# Shaping a minibinder against a DsrE family protein

The target is a DsrE family protein from Chromobacteriaceae.

Target sequence: MQTVLITLNASPYGDERALSALRLTLTLAQQAERCRVRLFLLSDAVVTALKNQKTAQAPTLGEMLTEAMELGAEARVCRTCADARGIHEDLLLAGVKIGTMPELAEWTLSADKTLSF

Starting binder sequence: DAERYARMRKRTSKQLRIWRRVRKEDLARTLRLMAAEPPGSENYLDLLSSAKDDVWIIKSIERVLRRNAQ

The predicted pose of the binder on its target:
């Protein structure tokens, strides 16, 4: 069992890196017996976790994230990044939590693999 | 939350046991991080929220596993 940390910084709009990160997150979540996957959203990427985002035709990035979490993926949005954008917890997709820098540091130190998008 | 619990019931017992183990490890880690924060600080409160969610998830998984064993 490996722990994979994915950090996403890229906006879900105008940039395909958010799609790539969510595709990998979902694909890894489908292999829960081999790995656990953690997604930490920073900067403009925090918008990906907002309800009702129309980022792709089907499935949307929000739908991909929701499915990944249903399969055991863990998702956090950076507190500072969310606050700077006026994003409150009640606006986030169900299951997404506000994350802290101590938590991100611990997730980084304990990961077997770290990927940044 | 009834929707989150309903989704748990769709998972296999094997998947739920893995998830429970992971969440217990996360809870222990979160509690250690909280101990290093000033009580009532923003970091402390965010970590507390995460710990409460872990407890809810663990208890909910245990409820599903008991039901599956019947």
């Amino acid at each position: 069992m490996q722990t994979v940390l994915i950090t996403l910084n890229a906006s879900p709009y105008g940039d395909e890196r958010a799609l790539s990160a969510l595709r990998l997150t979902l694909t890894l979540a489908q292999q829960a017996e081999r790995c656990r996957v953690r997604l930490f959203l920073l900067s403009d990427a925090v918008v990906t976790a907002l309800k009702n985002q129309k980022t792709a035709q089907a499935p949307t990035l929000g739908e991909m994230l929701t499915e990944a979490m249903e399969l055991g993926a863990e998702a956090r949005v950076c507190r500072t990044c969310a606050d700077a954008r006026g994003i409150h917890e009640d606006l986030l997709l169900a299951g997404v939590k506000i994350g802290t820098m101590p938590e991100l540091a611990e997730w980084t130190l304990s990961a077997d693999k770290t990927l940044s998008f | 939350d009834a929707e989150r619990y309903a989704r748990m019931r769709k998972r296999t017992s094997k998947q739920l046991r893995i998830w429970r183990r992971v969440r217990k490890e996360d809870l222990a880690r979160t509690l250690r991080l909280m101990a290093a924060e000033p009580p009532g600080s923003e970091n402390y409160l965010d970590l507390l929220s995460s710990a409460k969610d872990d407890v809810w998830i663990i208890k909910s998984i245990e409820r599903v596993l008991r039901r599956n064993a019947q």

Every structure and binding outcome described here is predicted by computation rather than measured.

## The charged contacts of helices 2 and 3

What happens when the binder takes R11→H and D26→R together? R11, in a loop, only grazes target E70 and L71, while D26, on helix 2, lies against the similarly charged target E74.

Predicted affinity falls, and the starting design stays. The variant has no reliable placement on the target, so its contacts cannot tell us which replacement is responsible.

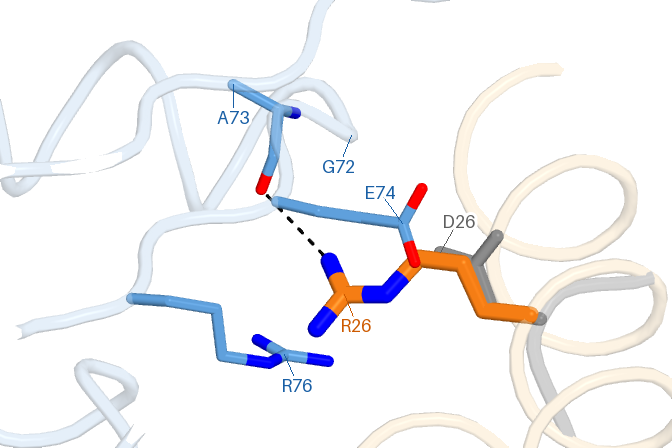
D26→R near target G72, A73, E74 and R76, with the old binder laid onto the new pose, the old side chain gray, the new one orange and target residues blue. Each close-up shows one of several predicted models, with close polar atoms joined by dashes; the description keeps to bonds found in a majority of the models.

How about R11→Q, I18→V and D46→E? R11 skims target E70 and L71, and I18 skims target A32 and E33. On helix 3, D46 forms a salt bridge with target R79, rests on I98 and T100, and sits near the acidic E89.

This variant is predicted to bind more weakly and is set aside. No clear binding arrangement emerges. Glutamate's extra length may fit poorly at position 46, but this step does not separate the three changes.

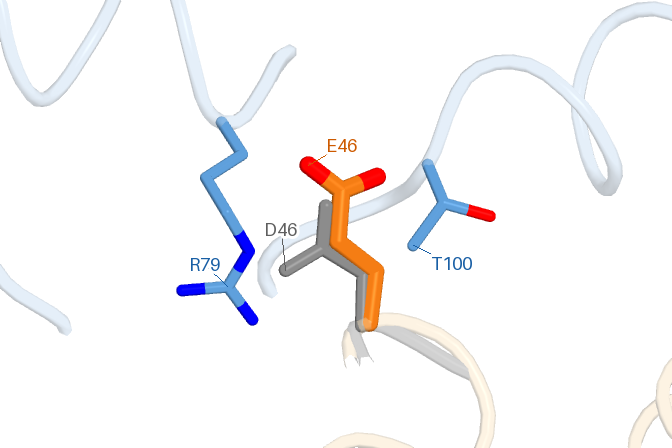
D46→E beside target R79 and T100, with the old binder laid onto the new pose.

What does reversing one charge with R29→E do? R29, on helix 2, makes a salt bridge with target E106 but also lies close to the positive target R38.

Predicted affinity rises sharply, making this the best design so far. E29 pairs with target R38, hydrogen-bonds to W107 and still leans on E106. Turning repulsion from R38 into attraction probably outweighs having an acid next to E106.

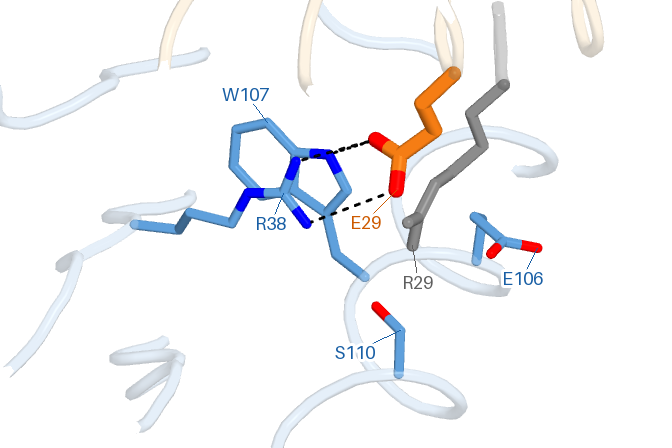
R29→E among target R38, E106, W107 and S110.

What follows from R7→A, E29→G and L47→R? R7, on helix 1, pairs with target E70, E29 meets target R38, E106 and W107, and L47, on helix 3, rests against target E103.

Predicted binding is greatly reduced, so none is kept. The binder cannot be placed with confidence. Removing salt bridges from separate helices is a plausible cause, though the new arginine could also contribute.

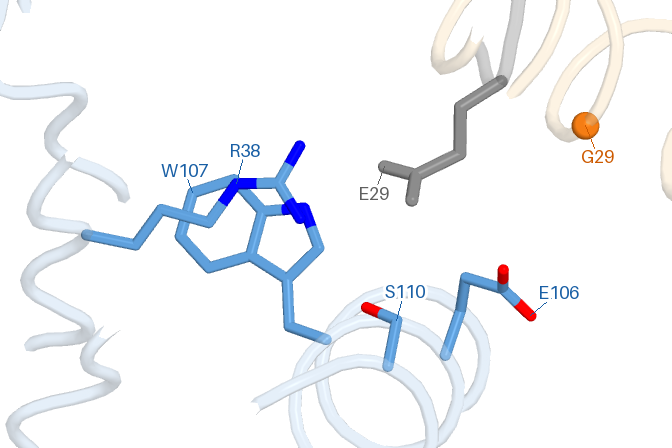
E29→G with target R38, E106, W107 and S110.

## Helix 3 along target R79 and K97

How does the binder respond to W19→K, D46→Q and S50→D? W19, on helix 2, lies over target E70 and G72. D46 meets target R79, I98 and T100, and S50 brushes target R76, K97 and I98.

It is predicted to bind far worse, and the variant is dropped. No dependable pose remains. Losing the broad aromatic ring or the charge facing target R79 could each matter.

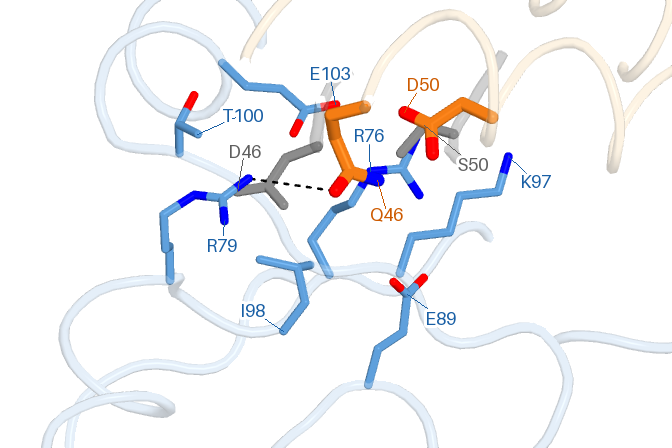
D46→Q and S50→D with target R76, R79, E89, K97, I98, T100 and E103.

What if a small hydroxyl side chain becomes a large one, as in S49→Y? S49 hydrogen-bonds to target E89 and K97.

Predicted affinity falls, so serine stays. Y49 finds no lasting contact, and although binder D53 gains a salt bridge with target K97, binder D26 loses one with target R38. Tyrosine probably holds its hydroxyl too far out to replace serine's bonds.

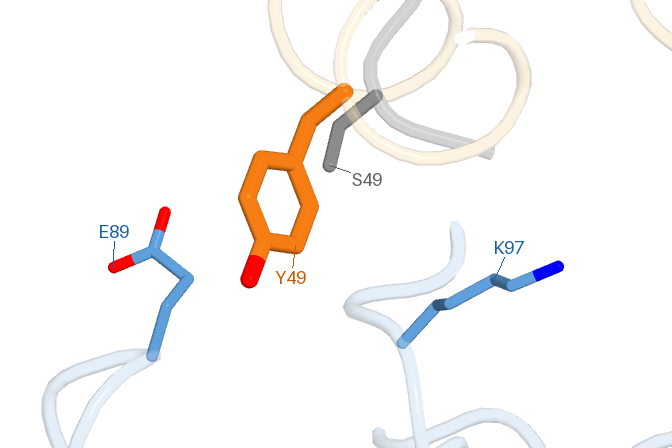
S49→Y beside target E89 and K97.

What comes of removing a charge with E42→Q? Early in helix 3, E42 forms a salt bridge with target R79 while sitting near the acidic target D83.

The design is predicted to bind more tightly, and Q42 is carried forward. Glutamine still rests against target R79. Relief from repulsion by D83 appears to be worth more than the salt bridge.

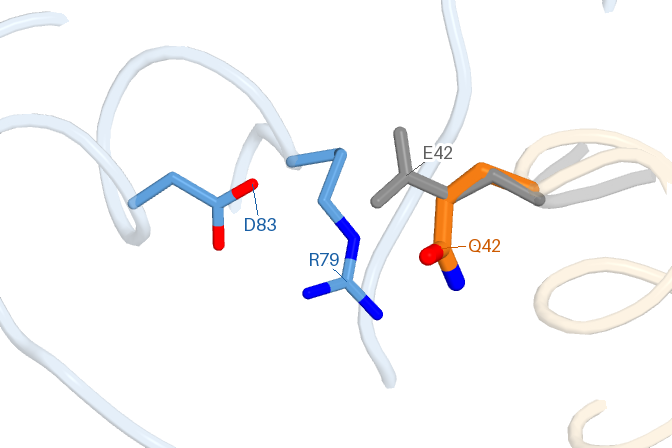
E42→Q beside target R79 and D83.

## The target strands around R38, E74 and R76

With Q42 in place, what does E29→R do? E29 pairs with target R38, bonds to W107 and lies against E106.

Predicted affinity falls steeply, and E29 is retained. Arginine recovers the salt bridge with target E106 but sits near target R36 and R38, whose positive charges likely repel it in this setting.

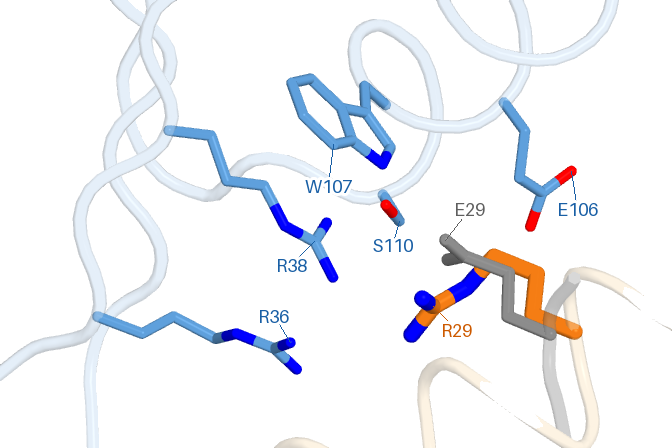
E29→R among target R36, R38, E106, W107 and S110.

What about K24→Q with S50→I? K24, on helix 2, has no consistent target partner, and S50 only just reaches target R76, K97 and I98.

Predicted binding is improved, and both join the best design so far. Q24 also lacks a partner, whereas I50 settles against target R76 and K97, and binder D46 loses touch with target I98. Isoleucine may suit the hydrocarbon stems of those long basic side chains, though its effect is not separated from that of Q24.

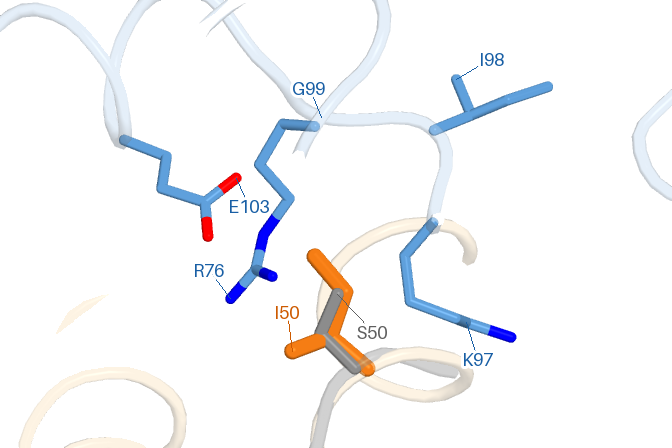
S50→I with target R76, K97, I98, G99 and E103.

How does E29→R fare alongside Q24 and I50? E29 still contacts target R38, E106 and W107.

The variant is predicted to bind more weakly and is not kept. R29 now pairs with target E74 as well as E106, which may soften the penalty, but it remains near target R38. Binder K14 and I18 also lose contact with target E33.

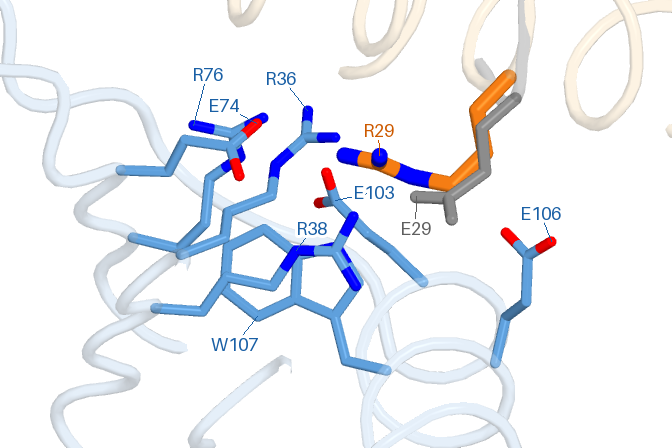
E29→R with target R36, R38, E74, R76, E103, E106 and W107.

And what of D26→S alone? D26 now forms salt bridges with target R38 and R76, while lying against the acidic E74 and near E103.

Predicted binding is sharply reduced, so D26 stays. Serine hydrogen-bonds to target E74, which in this background seems a poor exchange for the salt bridges.

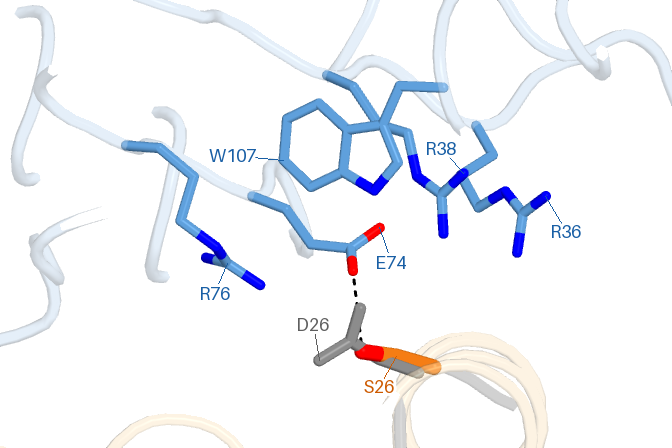
D26→S among target R36, R38, E74, R76 and W107.

What happens when R21→A, D26→S and E29→R come together on helix 2? R21 grazes target M1 and A32, D26 pairs with target R38 and R76, and E29 meets target R38, E106 and W107.

Predicted affinity rises, and all three are carried forward, although two were unfavorable alone. A21 brushes target R36, S26 hydrogen-bonds to target E74, and R29 pairs with E74 while remaining near target R38 and R76. Binder R11 gains packing against target E70, and binder V22 against target R36 and G72. Removing R21's charge may help the helix settle beside the target's arginines, or S26 and R29 may suit each other. The contacts do not fully explain the reversal.

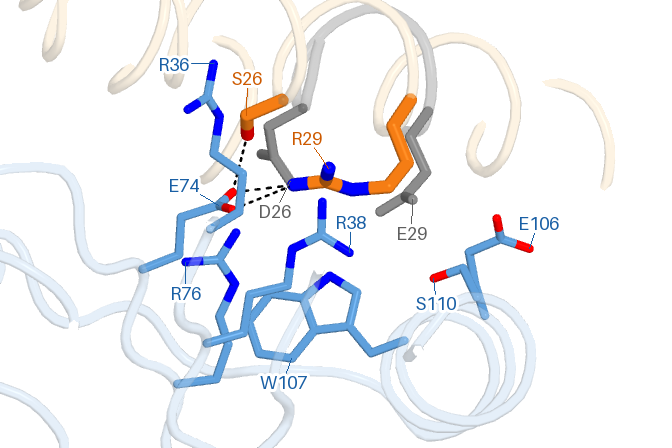
E29→R and D26→S with target R36, R38, E74, R76, E106, W107 and S110.

What do R29→M, R32→H and S49→W bring? R29 pairs with target E74 and leans on E106, R32 pairs with target E106, and S49 bonds to target E89 and K97.

The design is predicted to bind far more weakly and is discarded. It has no trustworthy pose, perhaps because helices 2 and 3 give up polar contacts at once.

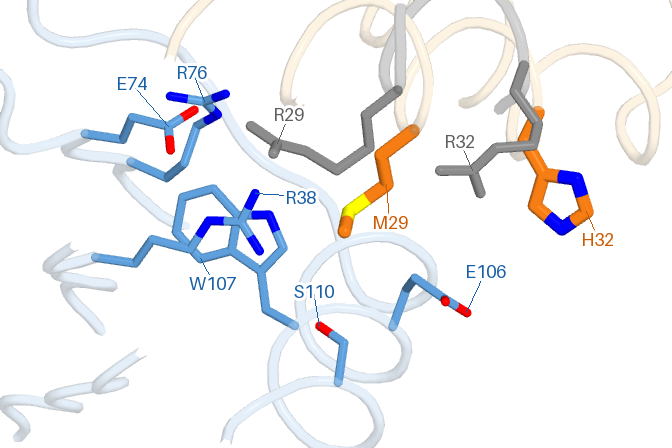
R29→M and R32→H with target R38, E74, R76, E106, W107 and S110.

## The flanks near target A32 and T100

Where do R11→K, I18→E and N43→D lead? R11 forms salt bridges with target E67 and E70, I18 rests on target A32, and N43, on helix 3, lies against target T100 and P102.

Predicted binding is reduced, and the best design so far stands. The new residues keep those contacts, but E18 brings a negative charge close to target E33. That repulsion is a possible cause, though it is not tested alone.

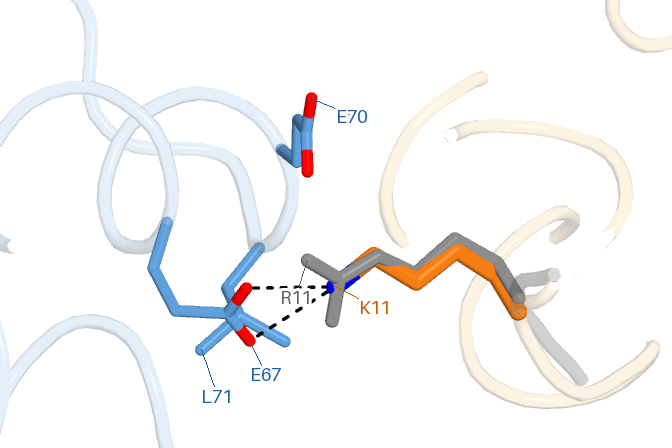
R11→K beside target E67, E70 and L71.

What does adding an acid through A21→E change? A21 makes only glancing contact with target R36.

Predicted binding is essentially unchanged, so A21 remains. E21 forms a salt bridge with target R36, and binder R29 gains contact with target W107. The new ion pair may only repay the cost of displacing water from its charges.

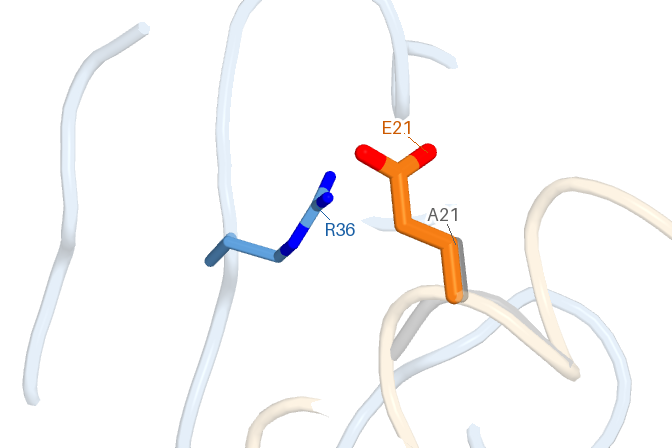
A21→E beside target R36.

How do N43→D and I57→V play out on helix 3? N43 touches target T100 and P102, while I57 has no regular target contact.

Predicted affinity stays about level, and neither is adopted. D43 keeps the same partners, V57 finds none, and binder L47 gains contact with target T100. This hints that N43→D was not the main liability in its earlier combination.

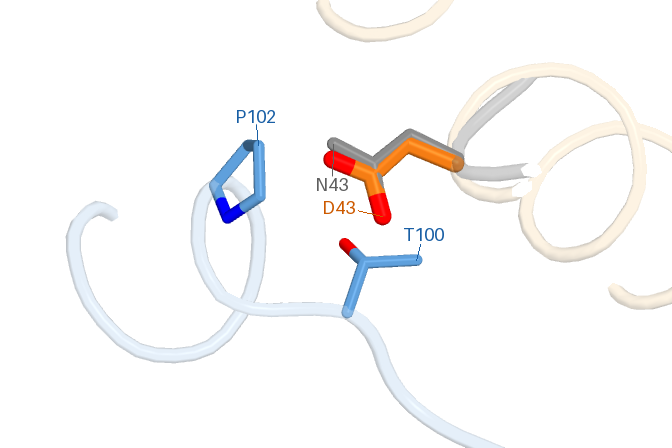
N43→D beside target T100 and P102.

What results from E37→D, D46→N and S49→N? E37, in a loop, skims target P102. D46 pairs with target R79 and rests on I98 and T100, and S49 bonds to target E89 and K97.

The variant is predicted to bind much worse and is left behind. No convincing pose is found. Even modest changes of charge or length may upset helix 3's polar contacts, although the blame cannot be divided.

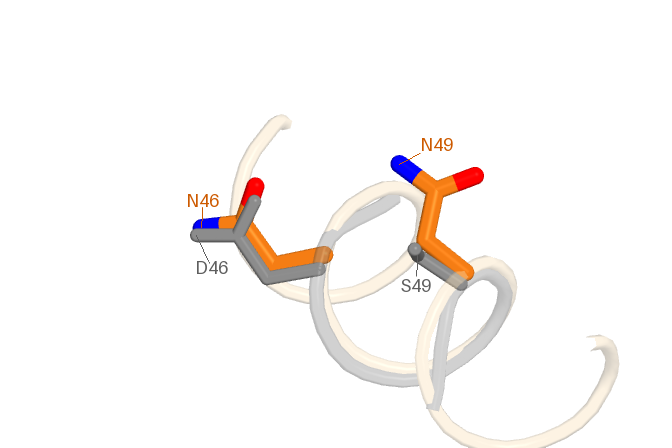
D46→N and S49→N, with the old binder laid onto the new pose and no target residue drawn.

What is the effect of E25→D, R29→Y and N43→V? E25, on helix 2, pairs with target R36, R29 meets target E74 and E106, and N43 touches target T100 and P102.

Predicted affinity falls a long way, so none is retained. D25 and V43 keep their partners, and Y29 rests on target E106 without the salt bridge to E74. The binder shifts, with its R4 leaving target A94 and its R11 losing a salt bridge to target E67 and packing against E70. A shorter acid or a bulky ring might force that shift.

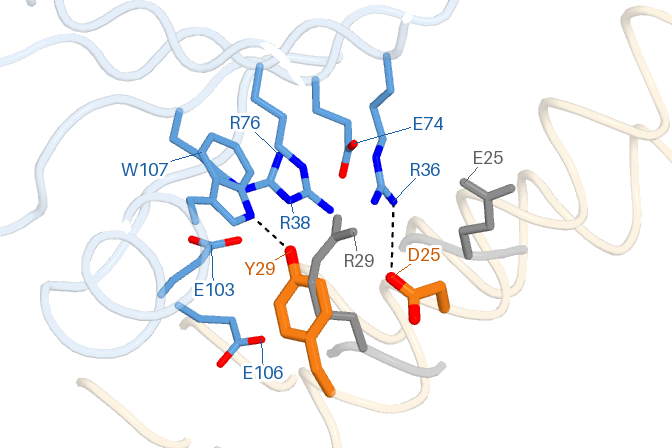
R29→Y and E25→D with target R36, R38, E74, R76, E103, E106 and W107.

What does the more flexible side chain of I18→M do? I18 sits against target A32.

The design is predicted to bind about as well as before, and I18 stays. M18 reaches target A32 and E33, and binder R29 meets target W107. Those gains may be offset as binder R11 and Q15 lose packing against target E70 and L71, respectively.

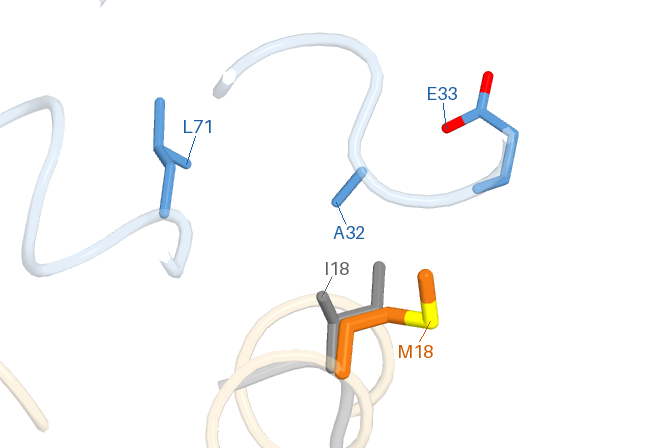
I18→M with target A32, E33 and L71.

## The whole interface

The best design overall carries R21→A, K24→Q, D26→S, E42→Q and S50→I, with position 29 back at arginine. It is predicted to bind far more tightly than the start, through a confidently modelled interface.

Final binder sequence: DAERYARMRKRTSKQLRIWRAVRQESLARTLRLMAAEPPGSQNYLDLLSIAKDDVWIIKSIERVLRRNAQ

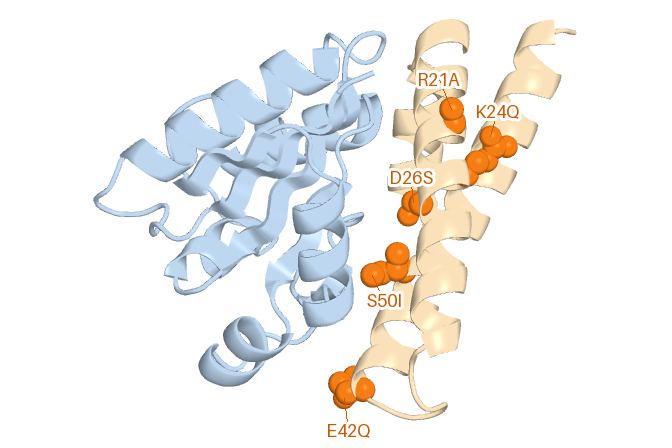
The final complex, with the target pale blue, the binder pale orange and side chains that differ from the start as orange spheres.

On binder helix 3, the predictions favor neutral Q42 against target R79, where an acid also faces target D83, and small, polar S49 bonding to target E89 and K97. Evidence from combined replacements also supports the short acid D46 at target R79 and hydrophobic I50 against target R76 and K97.

On helix 2, positions 26 and 29 are best chosen together. With D26 present, the predictions favor E29 facing target R38, but they prefer the combination of A21, S26 and R29, in which the last two engage target E74. Around this center, the favored design keeps binder R7, R11 and the aromatic W19 on target E70, binder E25 on target R36, and binder R32 and L33 on target E106, though none is tested alone.

The predictions argue against an aromatic residue at position 49, against breaking up the D26 and E29 pair one residue at a time, and against giving up several polar contacts at once. They favor judging each charge by all of its neighbors on the target, since an added salt bridge does not always improve predicted binding.